Biochemist: The target is a CENP-V/GFA domain-containing protein from Alphaproteobacteria: MSKTMIGHCLCGAVTVELVGAKAELEICQCTMCRRWGGAFYAALAGDSFTLGGEEAVTAYASSDWGERAFCSKCGTNIWWRFKPTGNRSFSAGLFDEAEQLGIEKEIFVDEAADWCRLQGDHPRQTGEEVIAEAKAAGFTFD

The starting design is a 63-residue minibinder: GLHISEKDARALALLMMLFPNLTADDAEKLAANASPETRRRLREAAKGGRVPVKEFGRIMKDD

Here is the predicted structure of the unmutated complex.
């Protein structure tokens, strides 16, 4: 049982202490997350975090609102960050303890590669369904 | 309302999935350029400490 998880990049230069880590993973299958993650992005969030080796982290502004970071030494993806608020999730692969977690939710399932069907009966949303939720909440898109 | 590119729509989708309730501080950051009336409404909505992202969007639509 762990409410705090410790993770690291492949080379160990970057470490993440995730306090209050959620008990389940959240998955994004969109084309941006697939290109970045190799297959999809498996996100783990918590109440707070502490970084070690932050000087080895490179961040890339993937859009006006999105930021994606990786270890400059080994290339391991570290976080996705929502720039306007600073909210940050971490790649589940950083944490050995995340290996046993189930999936809470999966979005953009219609964009998933044909070979990338994840197991489970968790909620699944298409991109159209997710965008419809945002529109119903008052956001507008180009 | 907010004009959102396709890439930022994907960022918003991730935010809504991972962080469905904004803190008062987060709401203020997102609404920094909103009218004083809209910012006041958001502060009232977040007086319990958090405001659902969907409620935030509804209030911002009226700005």
């Amino acid at each position: 049982m762990s409410k705090t998880m410790i993770g690291h990049c492949l080379c160990g230069a970057v470490t993440v202490e995730l306090v209050g880590a959620k008990a389940e993973l959240e998955i994004c299958q969109c084309t941006m997350c697939r290109r970045w993650g190799g297959a999809f992005y498996a996100a783990l969030a918590g109440d707070s975090f502490t970084l070690g080796g932050e000087e080895a982290v490179t961040a890339y502004a993937s859009s006006d609102w999105g930021e994606r970071a990786f270890c400059s030494k080994c290339g391991t993806n570290i976080w996705w960050r929502f720039k306007p608020t600073g909210n940050r999730s971490f790649s589940a692969g950083l944490f050995d303890e995340a290996e046993q977690l189930g999936i809470e939710k999966e979005i953009f399932v219609d964009e998933a590669a044909d070979w990338c069907r994840l197991q489970g009966d968790h909620p699944r949303q298409t991109g159209e369904e997710v965008i419809a939720e945002a529109k119903a909440a008052g956001f507008t898109f180009d | 309302g907010l004009h959102i590119s396709e890439k930022d729509a994907r960022a918003l989708a991730l935010l809504m999935m991972l962080f469905p309730n904004l803190t008062a501080d987060d709401a203020e950051k997102l609404a920094a350029n909103a009218s004083p009336e809209t910012r006041r409404r958001l502060r009232e909505a977040a007086k319990g400490g958090r405001v659902p992202v969907k409620e935030f969007g509804r209030i911002m639509k009226d700005d």

Where do they meet?

Structural biologist: The binder's first helix lies across target Trp65, Trp80, Phe82 and Phe108, while its opening loop pairs with the backbone of the target's tail. Every structure and outcome here is a computed prediction, with no laboratory measurement behind it. Mutated residues are always the binder's, and their partners the target's.

Biochemist: What about glutamine in place of Gly1, which grazes Thr140, and histidine in place of Lys29, which hydrogen-bonds to Thr85's backbone?

Structural biologist: Predicted binding is essentially unchanged, so the start stays. A new hydrogen bond to Thr140 may offset the one lost at Thr85.

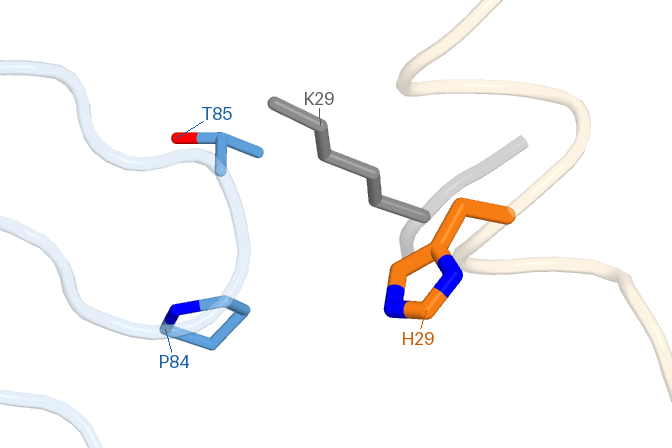
Histidine (orange) in place of Lys29 (gray), with target Pro84 and Thr85 (blue). Here and below, any dashes link polar atoms that lie close in one sampled model; only those that persist from model to model count as bonds in the text.

Biochemist: Take alanine in place of both Leu2 and Leu12, lysine in place of Leu18 and valine in place of Lys29. The first two touch Trp65 and Phe139; Leu18 meets Ala43 and Trp80.

Structural biologist: A large predicted loss. No reliable placement emerges, perhaps because so much hydrophobic surface disappears.

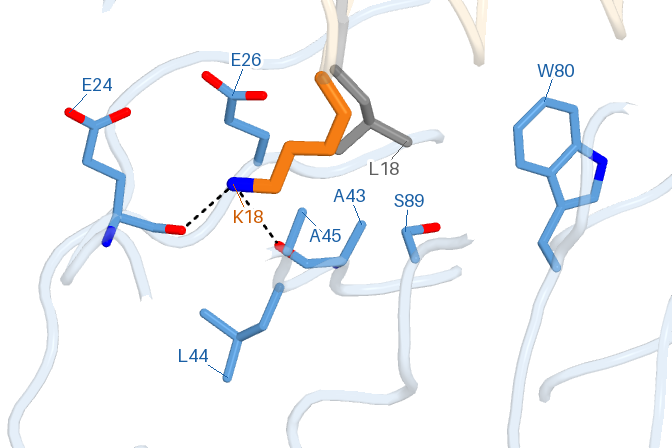
Lysine in place of Leu18, with target Glu26, Ala43 and Trp80.

Biochemist: And alanine in place of both Ile4 and Leu12, tyrosine in place of Asp8 and arginine in place of Phe56? Asp8 hydrogen-bonds to Ser63; the others touch Phe139.

Structural biologist: That is predicted to impair binding severely. The binder shifts, Tyr8 meets Trp65 and Phe141, and binder Leu2 loses its backbone pairing. The original side chains probably keep the loop aligned.

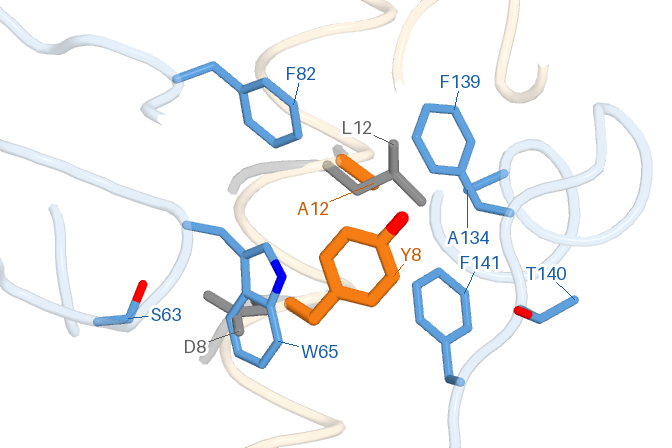
Tyrosine in place of Asp8 and alanine in place of Leu12, with target Trp65 and Phe139.

Biochemist: What of serine in place of both Ala11, against Trp65 and Phe82, and Pro52, which has no lasting partner?

Structural biologist: A predicted gain, making this the best design so far. Ser11's small hydroxyl reaches target Ser63, a plausible cause, although neither mutation appears alone.

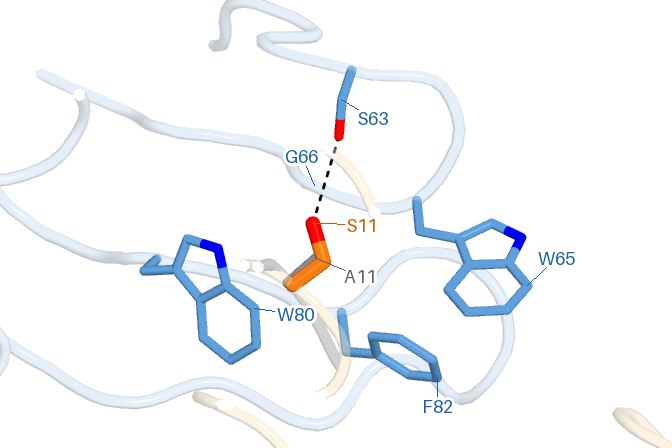
Serine in place of Ala11, with target Ser63 and Phe82.

Biochemist: From there, asparagine in place of Lys54, salt-bridged to Glu133, and serine in place of Lys61, beside Gly138?

Structural biologist: This candidate is predicted to impair binding. Both shorter side chains hardly reach the target, and the missing salt bridge probably matters.

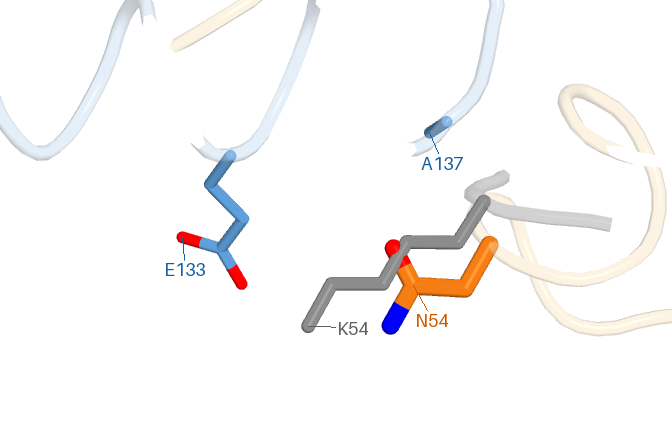
Asparagine in place of Lys54, with target Glu133 and Ala137.

Biochemist: How about tyrosine in place of Lys61, with asparagine in place of Phe19, which covers Ala45 and Asn87 through Ser89?

Structural biologist: The predicted loss is large. Tyr61 adds Phe139, but Asn19 retains only Asn87, suggesting that patch needs a broad nonpolar side chain.

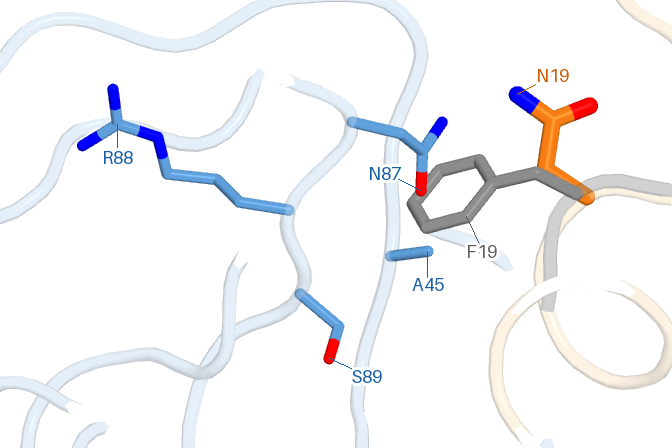
Asparagine in place of Phe19, with target Ala45 and Asn87.

Biochemist: Consider methionine in place of both Leu12 and Leu14, isoleucine in place of Ala13 and serine in place of Val53. Leu12 and Val53 touch Phe139, Ala13 touches Phe108, and Leu14 meets Cys28 and Trp80.

Structural biologist: A predicted loss. The first helix gains partners, including target Tyr41 and Val130, so its new contacts don't explain it. Polar Ser53's weaker hold on Phe139 may contribute.

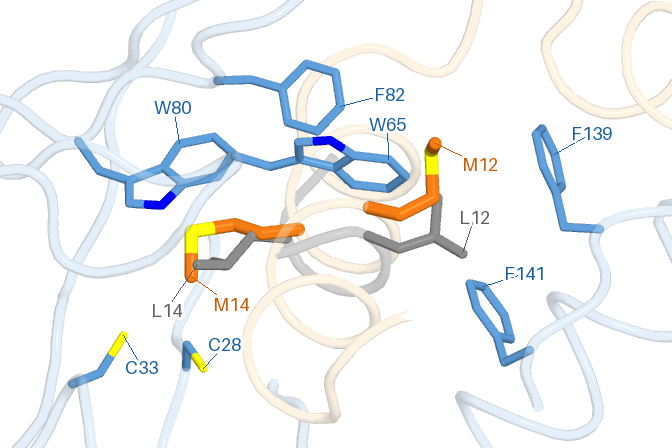
Methionine in place of Leu12 and Leu14, with target Trp65 and Trp80.

Biochemist: Suppose arginine in place of Ile4, glutamate in place of Arg10, leucine in place of Ala13 and serine in place of Leu14? Ile4 nestles among Trp65, Phe139 and Phe141; Arg10 salt-bridges Glu111.

Structural biologist: They are predicted to impair binding greatly, leaving no dependable arrangement. Repulsion from Glu111 and lost hydrophobic packing are both plausible.

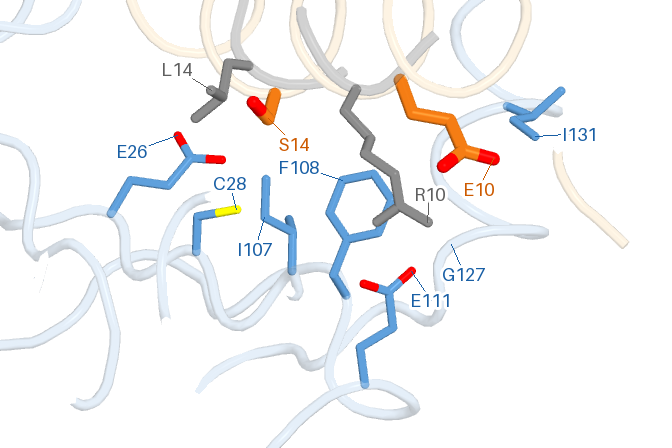
Glutamate in place of Arg10 and serine in place of Leu14, with target Cys28 and Glu111.

Biochemist: Next, lysine in place of His3, isoleucine in place of Ser11, tryptophan in place of Leu12 and tyrosine in place of Met17? Their partners include Asp142, Ser63, Phe141 and Glu26, respectively.

Structural biologist: Together they give a predicted loss. Ile11 and Trp12 both reach Trp65, but hydrogen bonds to Ser63 and Asp142 vanish, which may outweigh the added packing.

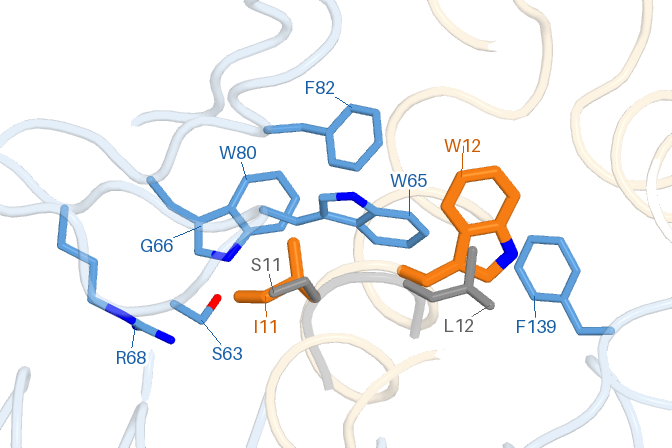
Isoleucine in place of Ser11 and tryptophan in place of Leu12, with target Ser63 and Trp65.

Biochemist: And phenylalanine in place of Ile4, tryptophan in place of Asp8, lysine in place of Met17 and threonine in place of Lys61? The first two adjoin Trp65; Met17 lies against Lys105 and Ile107.

Structural biologist: A heavy predicted loss, with the binder's position uncertain. Large rings might crowd Trp65, and Lys17 might repel target Lys105.

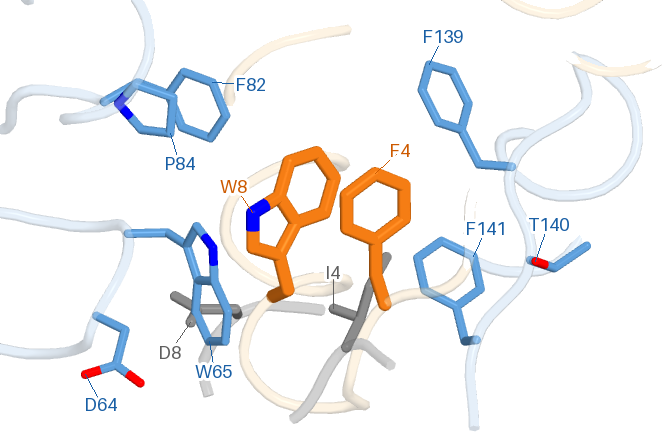
Phenylalanine in place of Ile4 and tryptophan in place of Asp8, with target Asp64 and Trp65.

Biochemist: What about proline in place of Leu14, beside Trp80, and histidine in place of Lys29, now just skimming Thr85?

Structural biologist: The pair is predicted to impair binding sharply, and no convincing complex forms. Proline probably disrupts the main helix, since an earlier candidate tolerates His29.

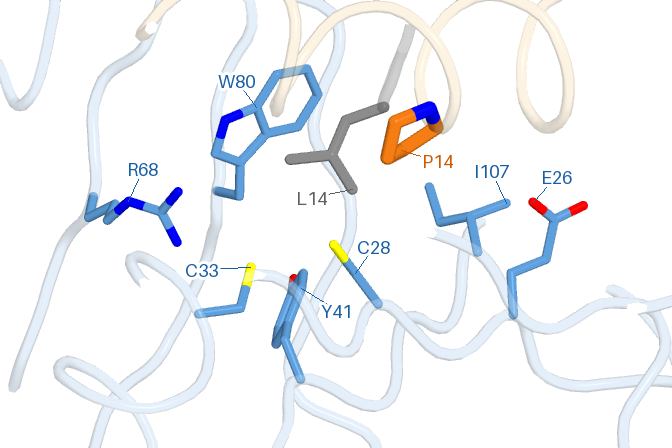
Proline in place of Leu14, with target Cys28 and Trp80.

Biochemist: Then glutamine in place of Ala9, against Phe141, and tyrosine in place of Arg10, Glu111's partner?

Structural biologist: Predicted binding holds level, and neither is kept. Gln9 adds Ile131, while Tyr10 preserves the packing and hydrogen-bonds to Glu111, so positive charge seems dispensable here.

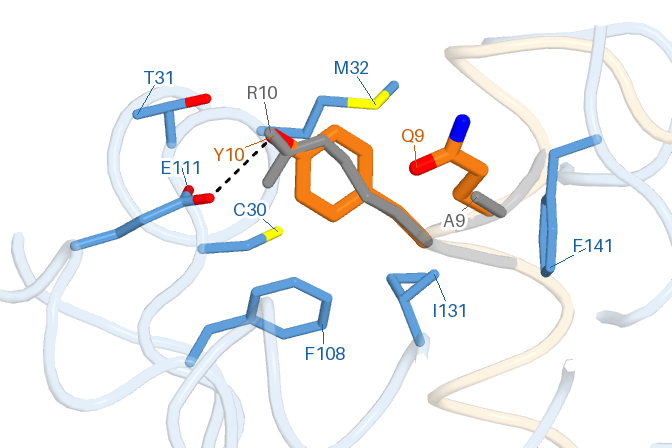
Glutamine in place of Ala9 and tyrosine in place of Arg10, with target Glu111 and Ile131.

Biochemist: How does isoleucine in place of Asp26, hydrogen-bonded to Asn87, fare alongside lysine in place of Gly57, which brushes Gly138?

Structural biologist: It brings a large predicted loss, despite Lys57 salt-bridging Glu133. Isoleucine cannot keep the Asn87 bond, and binder Ile4 loses its pairing with Asp142; either could contribute.

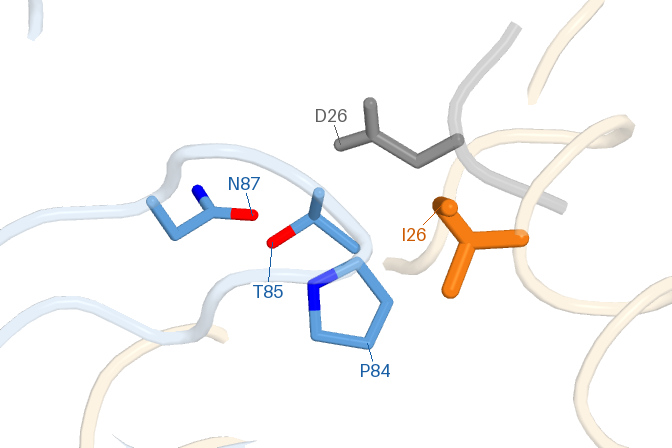
Isoleucine in place of Asp26, with target Thr85 and Asn87.

Biochemist: And asparagine in place of His3, bonded to Asp142, with tyrosine in place of Met17, against Glu26, Lys105 and Ile107?

Structural biologist: These are predicted to impair binding markedly. Tyr17 hydrogen-bonds to Gln125 and Glu133 but leaves target Glu26, and Asn3 loses the Asp142 bond. The new bonds apparently cannot compensate.

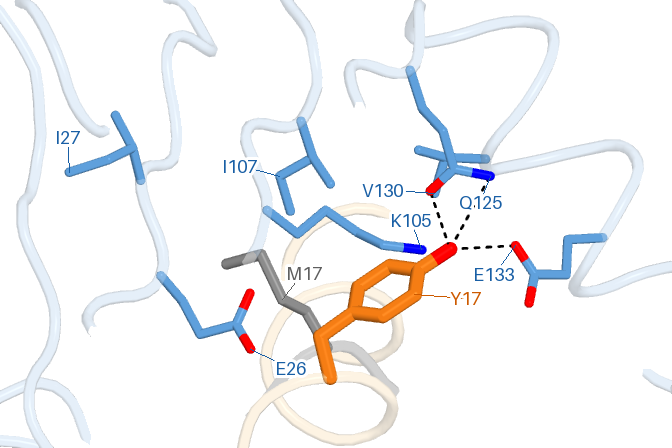
Tyrosine in place of Met17, with target Gln125 and Glu133.

Biochemist: What of valine in place of Ile4, in its aromatic cluster, and phenylalanine in place of Leu15, which touches Phe82?

Structural biologist: This is predicted to improve binding and becomes the best design so far. Val4 keeps only Trp65, but Phe15 spans Trp80, Phe82, Thr85, Asn87 and Phe139, making the ring the likelier cause.

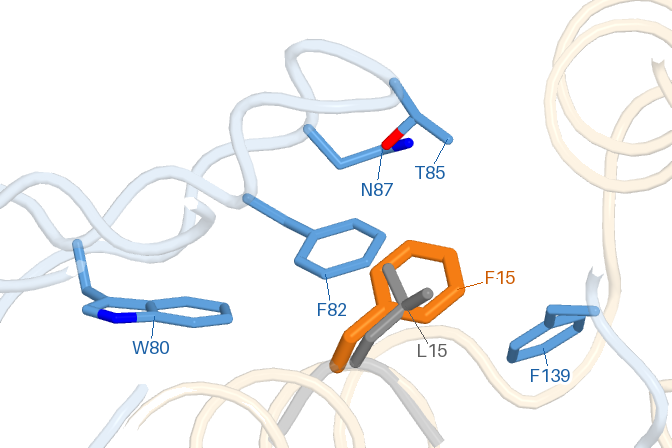
Phenylalanine in place of Leu15, with target Trp80, Phe82 and Asn87.

Biochemist: Now phenylalanine in place of Leu12, currently against Trp65, Phe82, Ala134 and Phe139, and leucine in place of Phe15?

Structural biologist: A steep predicted loss. Leu15 holds only Phe82 and Asn87, and Phe12 misses Phe82. A ring at 12 apparently cannot substitute for one at 15.

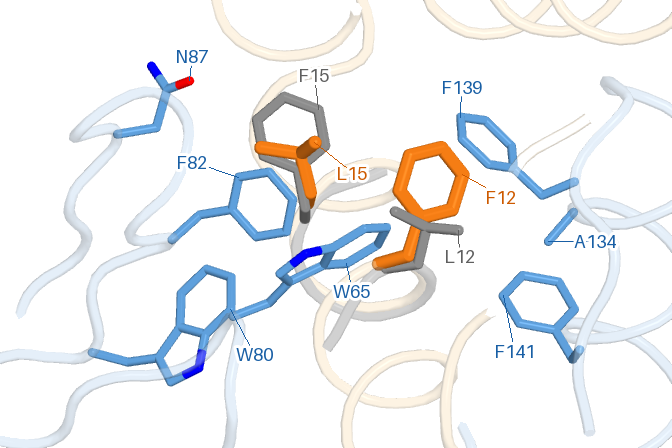
Phenylalanine in place of Leu12 and leucine in place of Phe15, with target Trp65 and Phe82.

Biochemist: Keeping Phe15, take isoleucine in place of Val4, lysine in place of Glu6, phenylalanine in place of Leu12 and glutamate in place of Asp26. Val4 and Leu12 touch Trp65, Glu6 lacks a regular partner, and Asp26 bonds to Asn87.

Structural biologist: A predicted gain, and all are kept. Ile4 recovers the tail's aromatics and backbone pairing, Lys6's backbone bonds to Asp142, Phe12 meets Trp65, Phe82 and Phe139, and binder Glu26 retains Asn87. The restored pairing may help, though no mutation is isolated.

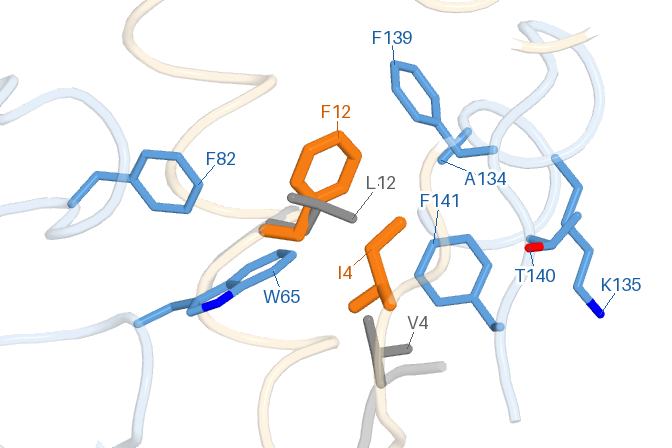
Phenylalanine in place of Leu12 and isoleucine in place of Val4, with target Trp65, Phe139 and Phe141.

Biochemist: Which design is best overall?

Structural biologist: That candidate, a large predicted gain over the start: GLHISKKDARSFALFMMLFPNLTADEAEKLAANASPETRRRLREAAKGGRVSVKEFGRIMKDD

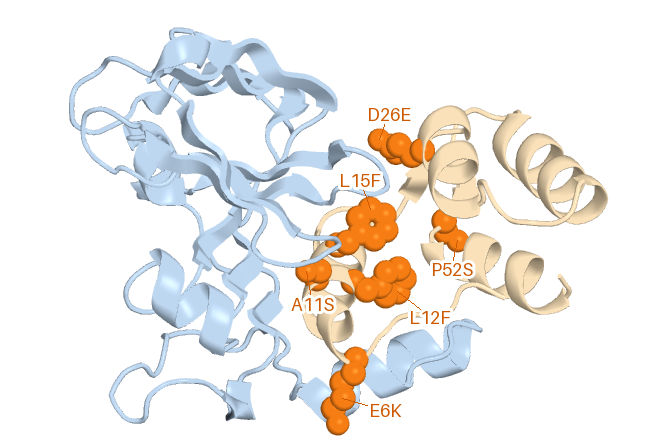
The final complex, target pale blue and binder pale orange, with side chains that differ from the start as orange spheres.

Biochemist: So what does this target want?

Structural biologist: The predictions favor an unbroken hydrophobic helix on the binder, with phenylalanine at 15, leucine or phenylalanine alongside it at 12, and Leu14, Met17 and Leu18, followed by Phe19. Position 4 suits a branched aliphatic residue against the target's aromatics. Around that core they favor polar binder residues: Asp8 and Ser11 for target Ser63, His3 for Asp142, an acid at 26 for Asn87, Lys54 for Glu133, and arginine or tyrosine at 10 for Glu111.

They disfavor proline in the helix, small or charged replacements for its leucines, bulky rings at 8 and tyrosine at 17. Because the mutations come in groups, each preference remains an inference.